# Point mutations in a minibinder against minor tail protein

The target is minor tail protein.

Target sequence: MDLDMTESLAPKSDQLDAVDLLGGPRTFTIESVSKGNPEQPFNFHLAEFSRVWRPGKSMRRVIVAAWGGKTSAYVGQRVTLYCDPAVQFGGDTVGGTRISHMTGIGKPLKVPLLVKRGKSAIFTVQPLKEAPAPTQAPEPAAWKTKADALQGKTDELRALYMDAQAAGAPQEDLDYIKAQATA

Starting binder sequence: SLSIKSQGQLMHIIEYMQDNGIKSVELARKFLAALRRIRRELTDEPEDRADREVVQDLIRELEEFIRRNQ

Backbone model:
């Protein structure tokens, strides 16, 4: 009997990371943002991906430069994410997720990112041609559908509850998510 | 200005060196090769000055590391 040790190493990834982007850049719609943990303080919930995106500090600075500091303004915006080219270094380093394109900017956005004291590299993001998604309240079934997709994932259901609450979801949907998280 | 790919490579090298330092001469040579390619994309125009200075500083740092550790 041949055993597969890699299953015991099942990815601990509860988030989008560079390996999910090895097939090339992907564009995502932000549905909500919830509070994460001290090392990765914000969870970006995406329409096209079942796990959250947790941008690093440099990418959070890019997001703030493009859309401001209030996460409510991020709902409906789109981003194109690509993987860091860590693959070129033969696996000696692990790459991160980077933003190449964003909605909500009219021309290339140049963001200084601190390298060391007194020195910054310029990180440039291109406009994403697609208009922001139309602004409207999520269908009431959307929250329940998301909760069903997270069946058994208590921590993710709690995050979904906080997102729904922040977005002003109907109490019926909040109660549904809470019931799924406490079952 | 830098292509999207080169911009990603540059930020990766910067963040890695900040978090880990340089682990080996082999890695330093890989970073150096990438930085030299990136340097060739940067012009003498003012819009490229910040990146040019950062890339040149990183190249010097890696060359020094290799010299000391080969």
């Amino acid at each position: 009997m041949d055993l597969d040790m890699t299953e015991s190493l099942a990815p601990k990834s509860d988030q989008l990371d560079a390996v999910d982007l090895l097939g090339g850049p992907r564009t995502f719609t932000i549905e909500s943002v919830s509070k994460g943990n001290p090392e990765q303080p914000f969870n970006f919930h995406l329409a096209e991906f079942s796990r959250v995106w947790r941008p690093g500090k440099s990418m959070r600075r890019v997001i703030v430069a493009a859309w401001g500091g209030k996460t409510s303004a991020y709902v409906g915006q789109r981003v194109t994410l690509y993987c860091d080219p860590a693959v070129q270094f033969g696996g000696d380093t692990v790459g991160g997720t980077r933003i190449s394109h964003m909605t909500g900017i009219g021309k290339p956005l140049k963001v200084p990112l601190l390298v060391k004291r007194g020195k910054s590299a310029i990180f440039t993001v291109q406009p994403l041609k697609e208009a922001p998604a139309p602004t409207q309240a999520p269908e009431p079934a959307a929250w329940k559908t998301k909760a069903d997709a997270l069946q058994g994932k208590t921590d993710e259901l709690r995050a979904l509850y906080m997102d729904a609450q922040a977005a002003g979801a109907p109490q019926e949907d909040l109660d549904y998510i809470k019931a799924q998280a406490t079952a | 200005s830098l292509s999207i790919k080169s911009q990603g490579q540059l930020m990766h090298i910067i963040e890695y060196m900040q978090d880990n330092g340089i682990k080996s001469v082999e890695l330093a040579r890989k970073f150096l090769a990438a930085l030299r390619r990136i340097r060739r994309e940067l012009t003498d125009e003012p819009e490229d000055r910040a990146d040019r200075e950062v890339v040149q500083d990183l190249i010097r740092e890696l060359e020094e590391f290799i010299r000391r550790n080969q």

All structures and binding outcomes here are computed predictions, not measurements.

## Round 1: A34F

The starting design is the first template, the design each mutation is made on and compared with. Its A34, in helix 2, rests against target F89. Neither the template nor the A34F variant is predicted to be the better binder, so the template stays. The new ring meets target A86 and V87 instead, and binder I13 also leaves F89, suggesting an even trade of contacts.

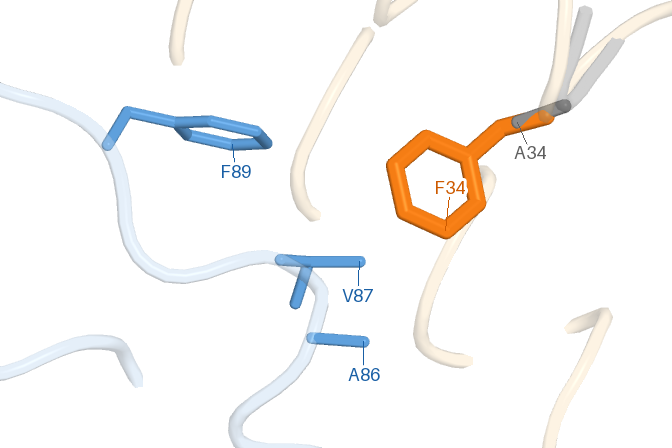
A34F beside target A86, V87 and F89, with the old side chain gray, the new one orange and target residues blue. The close-ups each come from a single predicted structure, whose polar contacts are dashed; the description keeps to bonds found in a majority of the models.

## Round 2: I14V

Binder I14, in helix 1, packs against target V115. In silico, the I14V variant's affinity declines relative to the template, and isoleucine is kept. Valine still reaches V115, while binder I13 loses target F89. With one carbon fewer, valine may fill this hydrophobic contact less completely.

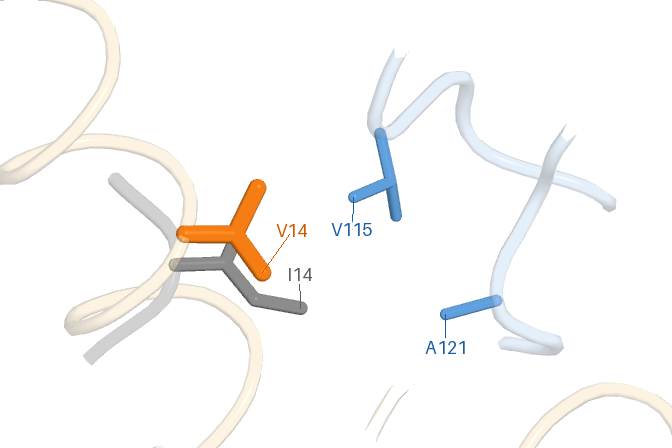
I14V with target V115 and A121.

## Round 3: E15D

Binder E15, in helix 1, hydrogen-bonds to target S58 and forms a salt bridge with target R98. Predicted binding under E15D is severely impaired, and the mutation is dropped. Aspartate keeps the salt bridge but loses S58, and binder I4 and H12 both change contacts. The shorter acid may reach R98 only by shifting the helix.

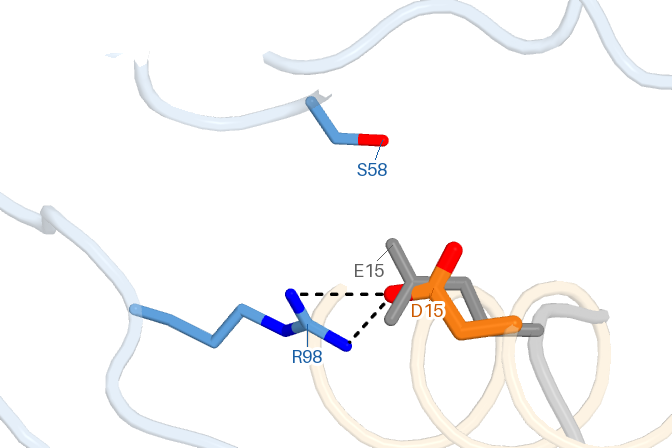
E15D with target S58 and R98.

## Round 4: Q7M

Binder Q7, in helix 1, lies against target F123 and T124 and hydrogen-bonds to the T124 backbone. Of the template and the Q7M variant, the template is by far the better predicted binder and is retained. The variant cannot be placed reliably on the target, so its contacts are unknown. Losing the amide that bonds to the target strand is a plausible cause.

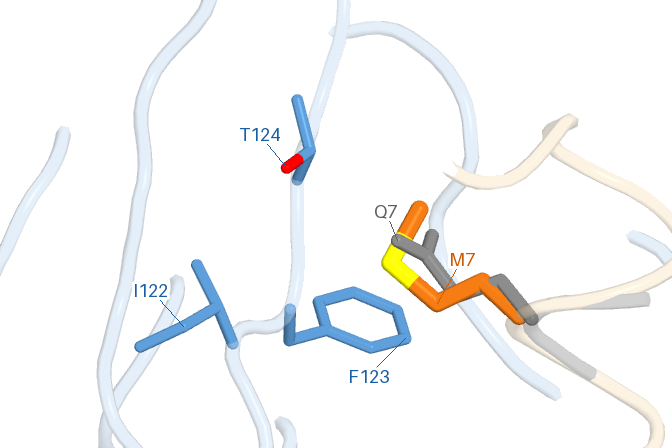
Q7M with target I122, F123 and T124.

## Round 5: M11F

Binder M11, in helix 1, sits on the hydrophobic target residues L113 and F123. The M11F variant's computed affinity improves over the template, which it replaces. The ring keeps both contacts and adds target A121 and I122, although binder I4 loses its backbone hydrogen bond to target Y82. A less flexible hydrophobic side chain probably suits this strand surface better than methionine.

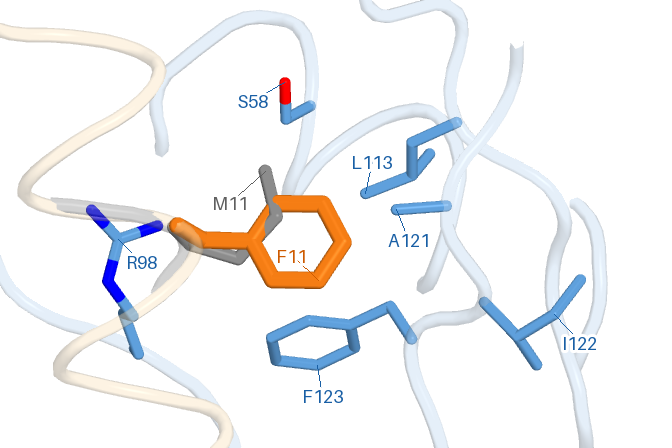
M11F with target L113, A121, I122 and F123.

## Round 6: D51N

Binder D51, in helix 3, hydrogen-bonds to the backbone of target I122. Modelled binding under D51N is improved, and the template now carries both M11F and D51N. Asparagine keeps the bond and also packs against I122. Elsewhere, binder I4 regains its bond to target Y82 and binder V54 reaches target K119. A neutral amide is likely easier to bury against a strand than a charged carboxylate.

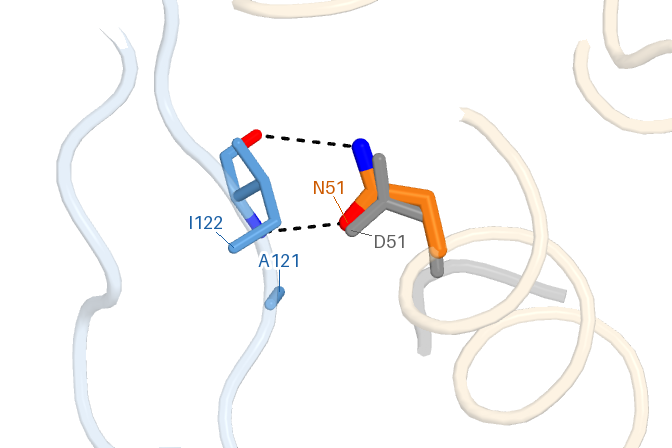
D51N with target A121 and I122.

## Round 7: H12E

Binder H12, in helix 1, touches G95 in a target loop. Between the template and the H12E variant, the prediction favors neither, so histidine stays. Glutamate keeps that contact and adds a hydrogen bond to the backbone of target G96. The cost of stripping water from the acid may cancel the gain.

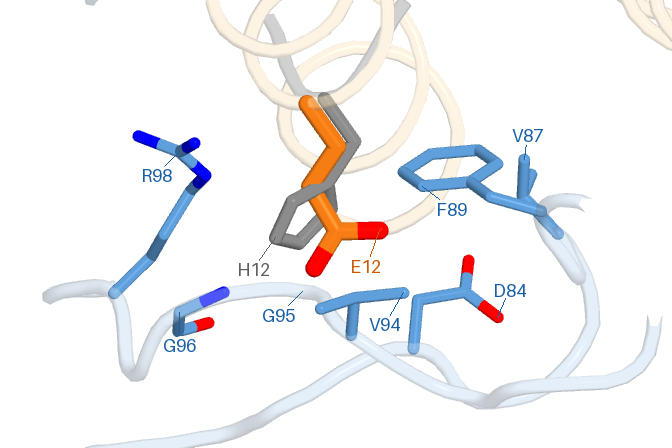
H12E with target V94, G95 and G96.

## Round 8: Q18E

Binder Q18, in helix 1, hydrogen-bonds to the backbone of target V115. In silico, the Q18E variant's affinity is on par with the template, which is unchanged. Glutamate only grazes V115, while binder N51 gains a contact with target A121. The lost bond appears either to contribute little or to be compensated.

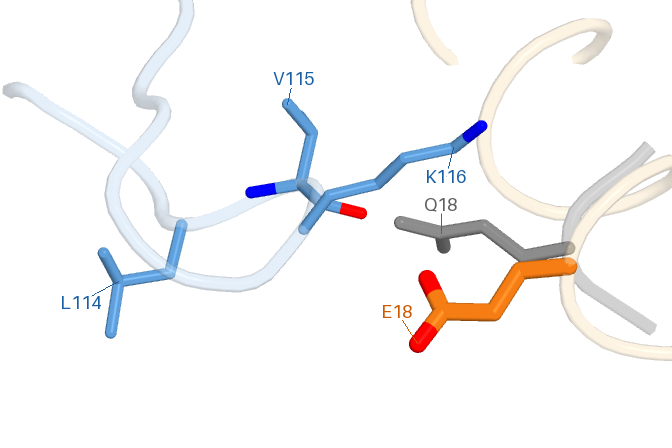
Q18E with target L114, V115 and K116.

## Round 9: E15M

In the current template, binder E15 pairs with target R98 and no longer bonds to target S58. Binding under E15M is predicted to be greatly impaired, so glutamate remains. Methionine is uncharged and scarcely meets either residue. Together with E15D, this suggests that the position needs both a negative charge and the reach of glutamate.

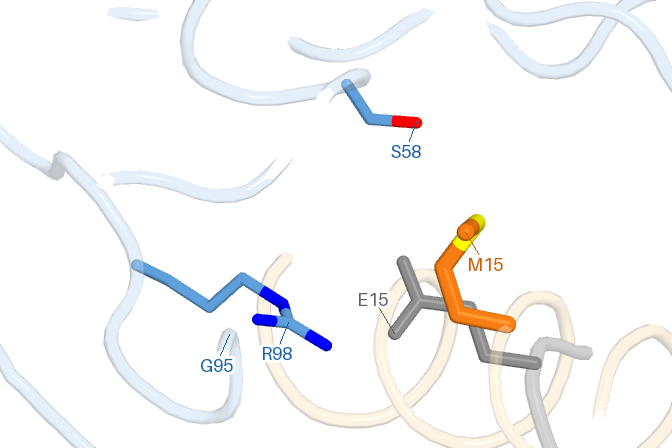
E15M with target S58, G95 and R98.

## Round 10: F11Y

Binder F11 covers target L113, A121, I122 and F123. Compared with the F11Y variant, the template is much the stronger predicted binder and stays in place. Tyrosine gains a hydrogen bond to the A121 backbone but loses I122. Its hydroxyl may displace the ring, or cost more to bury in this hydrophobic patch than the bond repays.

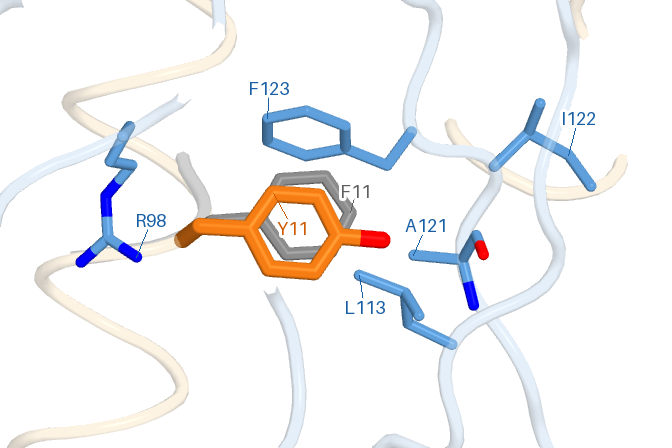
F11Y with target L113, A121, I122 and F123.

## Round 11: K5Y

Binder K5, in helix 1, makes only marginal contact with target D84. The K5Y variant's computed affinity matches that of the template, and the mutation is not adopted. Tyrosine lies against target Y82, and binder H12 and F31 pick up contacts with the target. These additions may be too peripheral to matter.

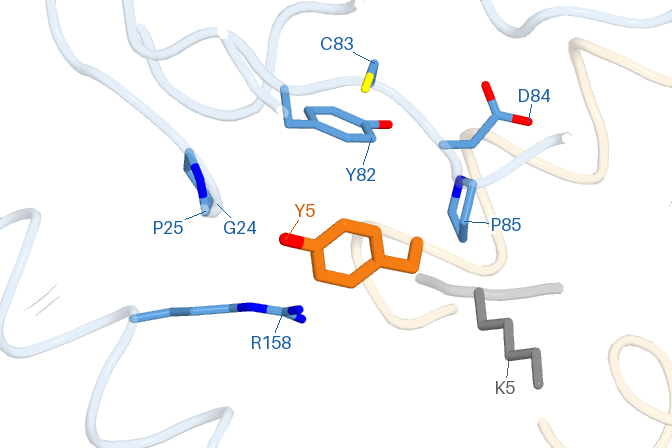
K5Y with target Y82, D84 and P85.

## Round 12: N51I

Binder N51 packs against target I122 and bonds to its backbone. Predicted binding under N51I is sharply impaired, and asparagine is kept. The isoleucine side chain cannot form a hydrogen bond and hardly reaches I122, while binder V54 loses target K119 and A121. Helix 3 seems to lose its seating on the strand, which a new salt bridge from binder E47 to target K110 does not make up for.

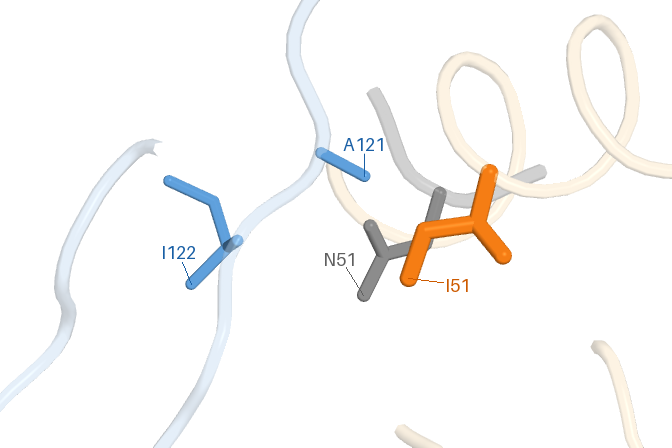
N51I with target A121 and I122.

## Round 13: K5M

K5M again replaces the binder lysine that brushes target D84. Neither design emerges as the better predicted binder, so the template stands. Like tyrosine, methionine settles against target Y82, which suggests that extra packing from position 5 is worth little.

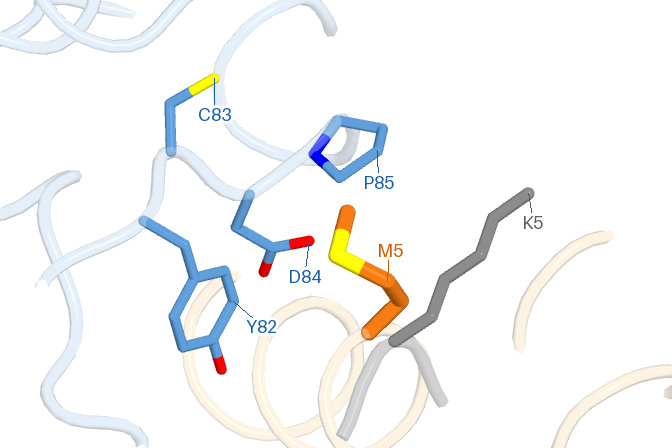
K5M with target Y82, D84 and P85.

## Round 14: F11I

F11I removes the binder ring that spans target L113, A121, I122 and F123. In silico, the variant's affinity is level with the template, and phenylalanine stays. Isoleucine touches only L113 and F123, as methionine did, so the wider contacts of the ring do not by themselves explain round 5. What phenylalanine and isoleucine share, and what may count, is a nonpolar side chain stiffer than methionine.

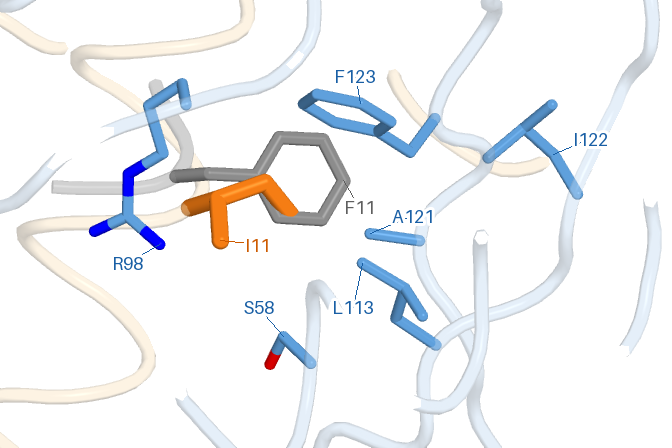
F11I with target L113, A121, I122 and F123.

## Round 15: I14V

I14V recurs, now on the template carrying M11F and D51N, where binder I14 still rests on target V115. Modelled binding is preserved, and the mutation is not carried forward. Valine keeps V115, while binder H12 leaves target G95. The contacts do not explain the difference from round 2, though a better anchored interface may tolerate the smaller side chain.

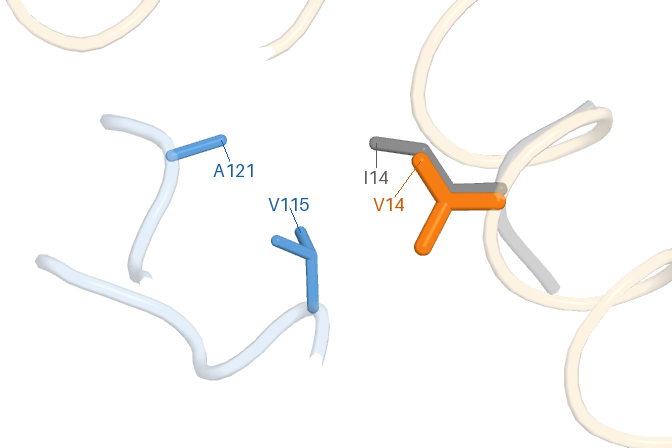
I14V with target V115 and A121.

## Round 16: N51T

N51T replaces the binder amide that packs and bonds against target I122. Of the two designs, the template is predicted to bind far better and is retained. Threonine still bonds to the I122 backbone, but its packing moves to target A121, and binder V54 loses target K119. A hydrogen bond alone appears insufficient: threonine and isoleucine both branch at the β-carbon, a shape that may fit poorly here and is less favorable in a helix than many unbranched ones.

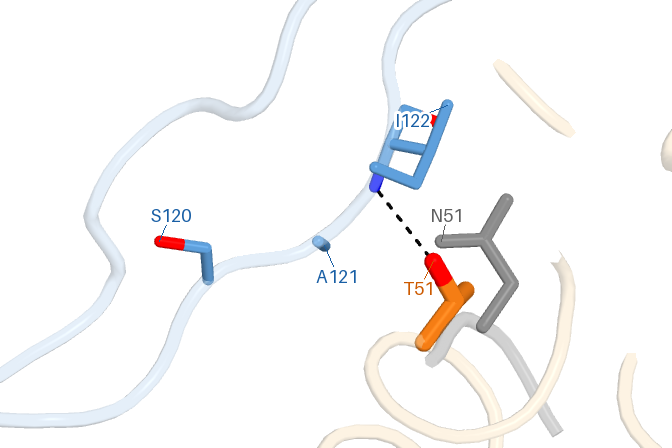
N51T with target S120, A121 and I122.

## Round 17: Q7R

Binder Q7 still contacts target F123 and T124 and bonds to the T124 backbone. The Q7R variant's computed affinity falls far below that of the template, and glutamine is kept. Arginine makes the same contacts, and polar interactions are even gained elsewhere, so the contacts do not account for the drop. Its bulk or positive charge may be costly at a site that suits a neutral amide.

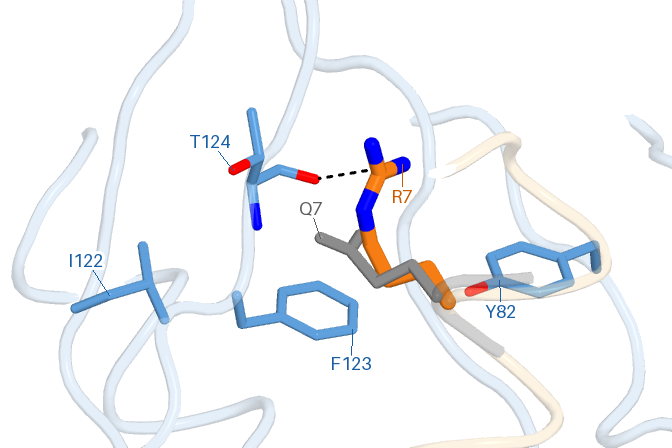
Q7R with target Y82, F123 and T124.

## Final design and what the predictions favor

The best design combines M11F and D51N. It is predicted to bind far better than the starting design, and its interface is modelled with confidence.

Final binder sequence: SLSIKSQGQLFHIIEYMQDNGIKSVELARKFLAALRRIRRELTDEPEDRANREVVQDLIRELEEFIRRNQ

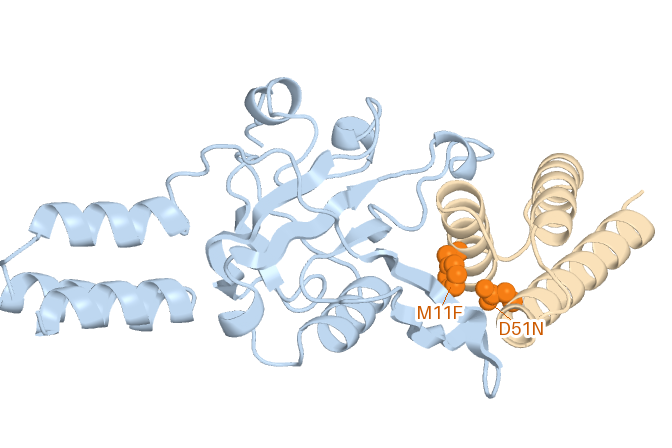
The final complex, with the target pale blue, the binder pale orange and the side chains that differ from the start as orange spheres.

The predictions favor an interface carried by binder positions 7, 11, 15 and 51. Neutral amides do best at 7 and 51, where glutamine and asparagine bond to the backbone of target T124 and I122, respectively. Position 11 prefers phenylalanine or isoleucine over the hydrophobic patch of target L113 and F123, and position 15 prefers glutamate opposite target R98. Isoleucine is the safer choice at binder position 14, against target V115, while the mutations tried at binder positions 5, 12, 18 and 34 make little difference.

The predictions argue against methionine or arginine at 7, tyrosine at 11, a shorter or uncharged side chain at 15, and β-branched residues at 51. Added contacts alone are a poor guide, since this target appears to reward the fit of length, shape and polarity at these few positions.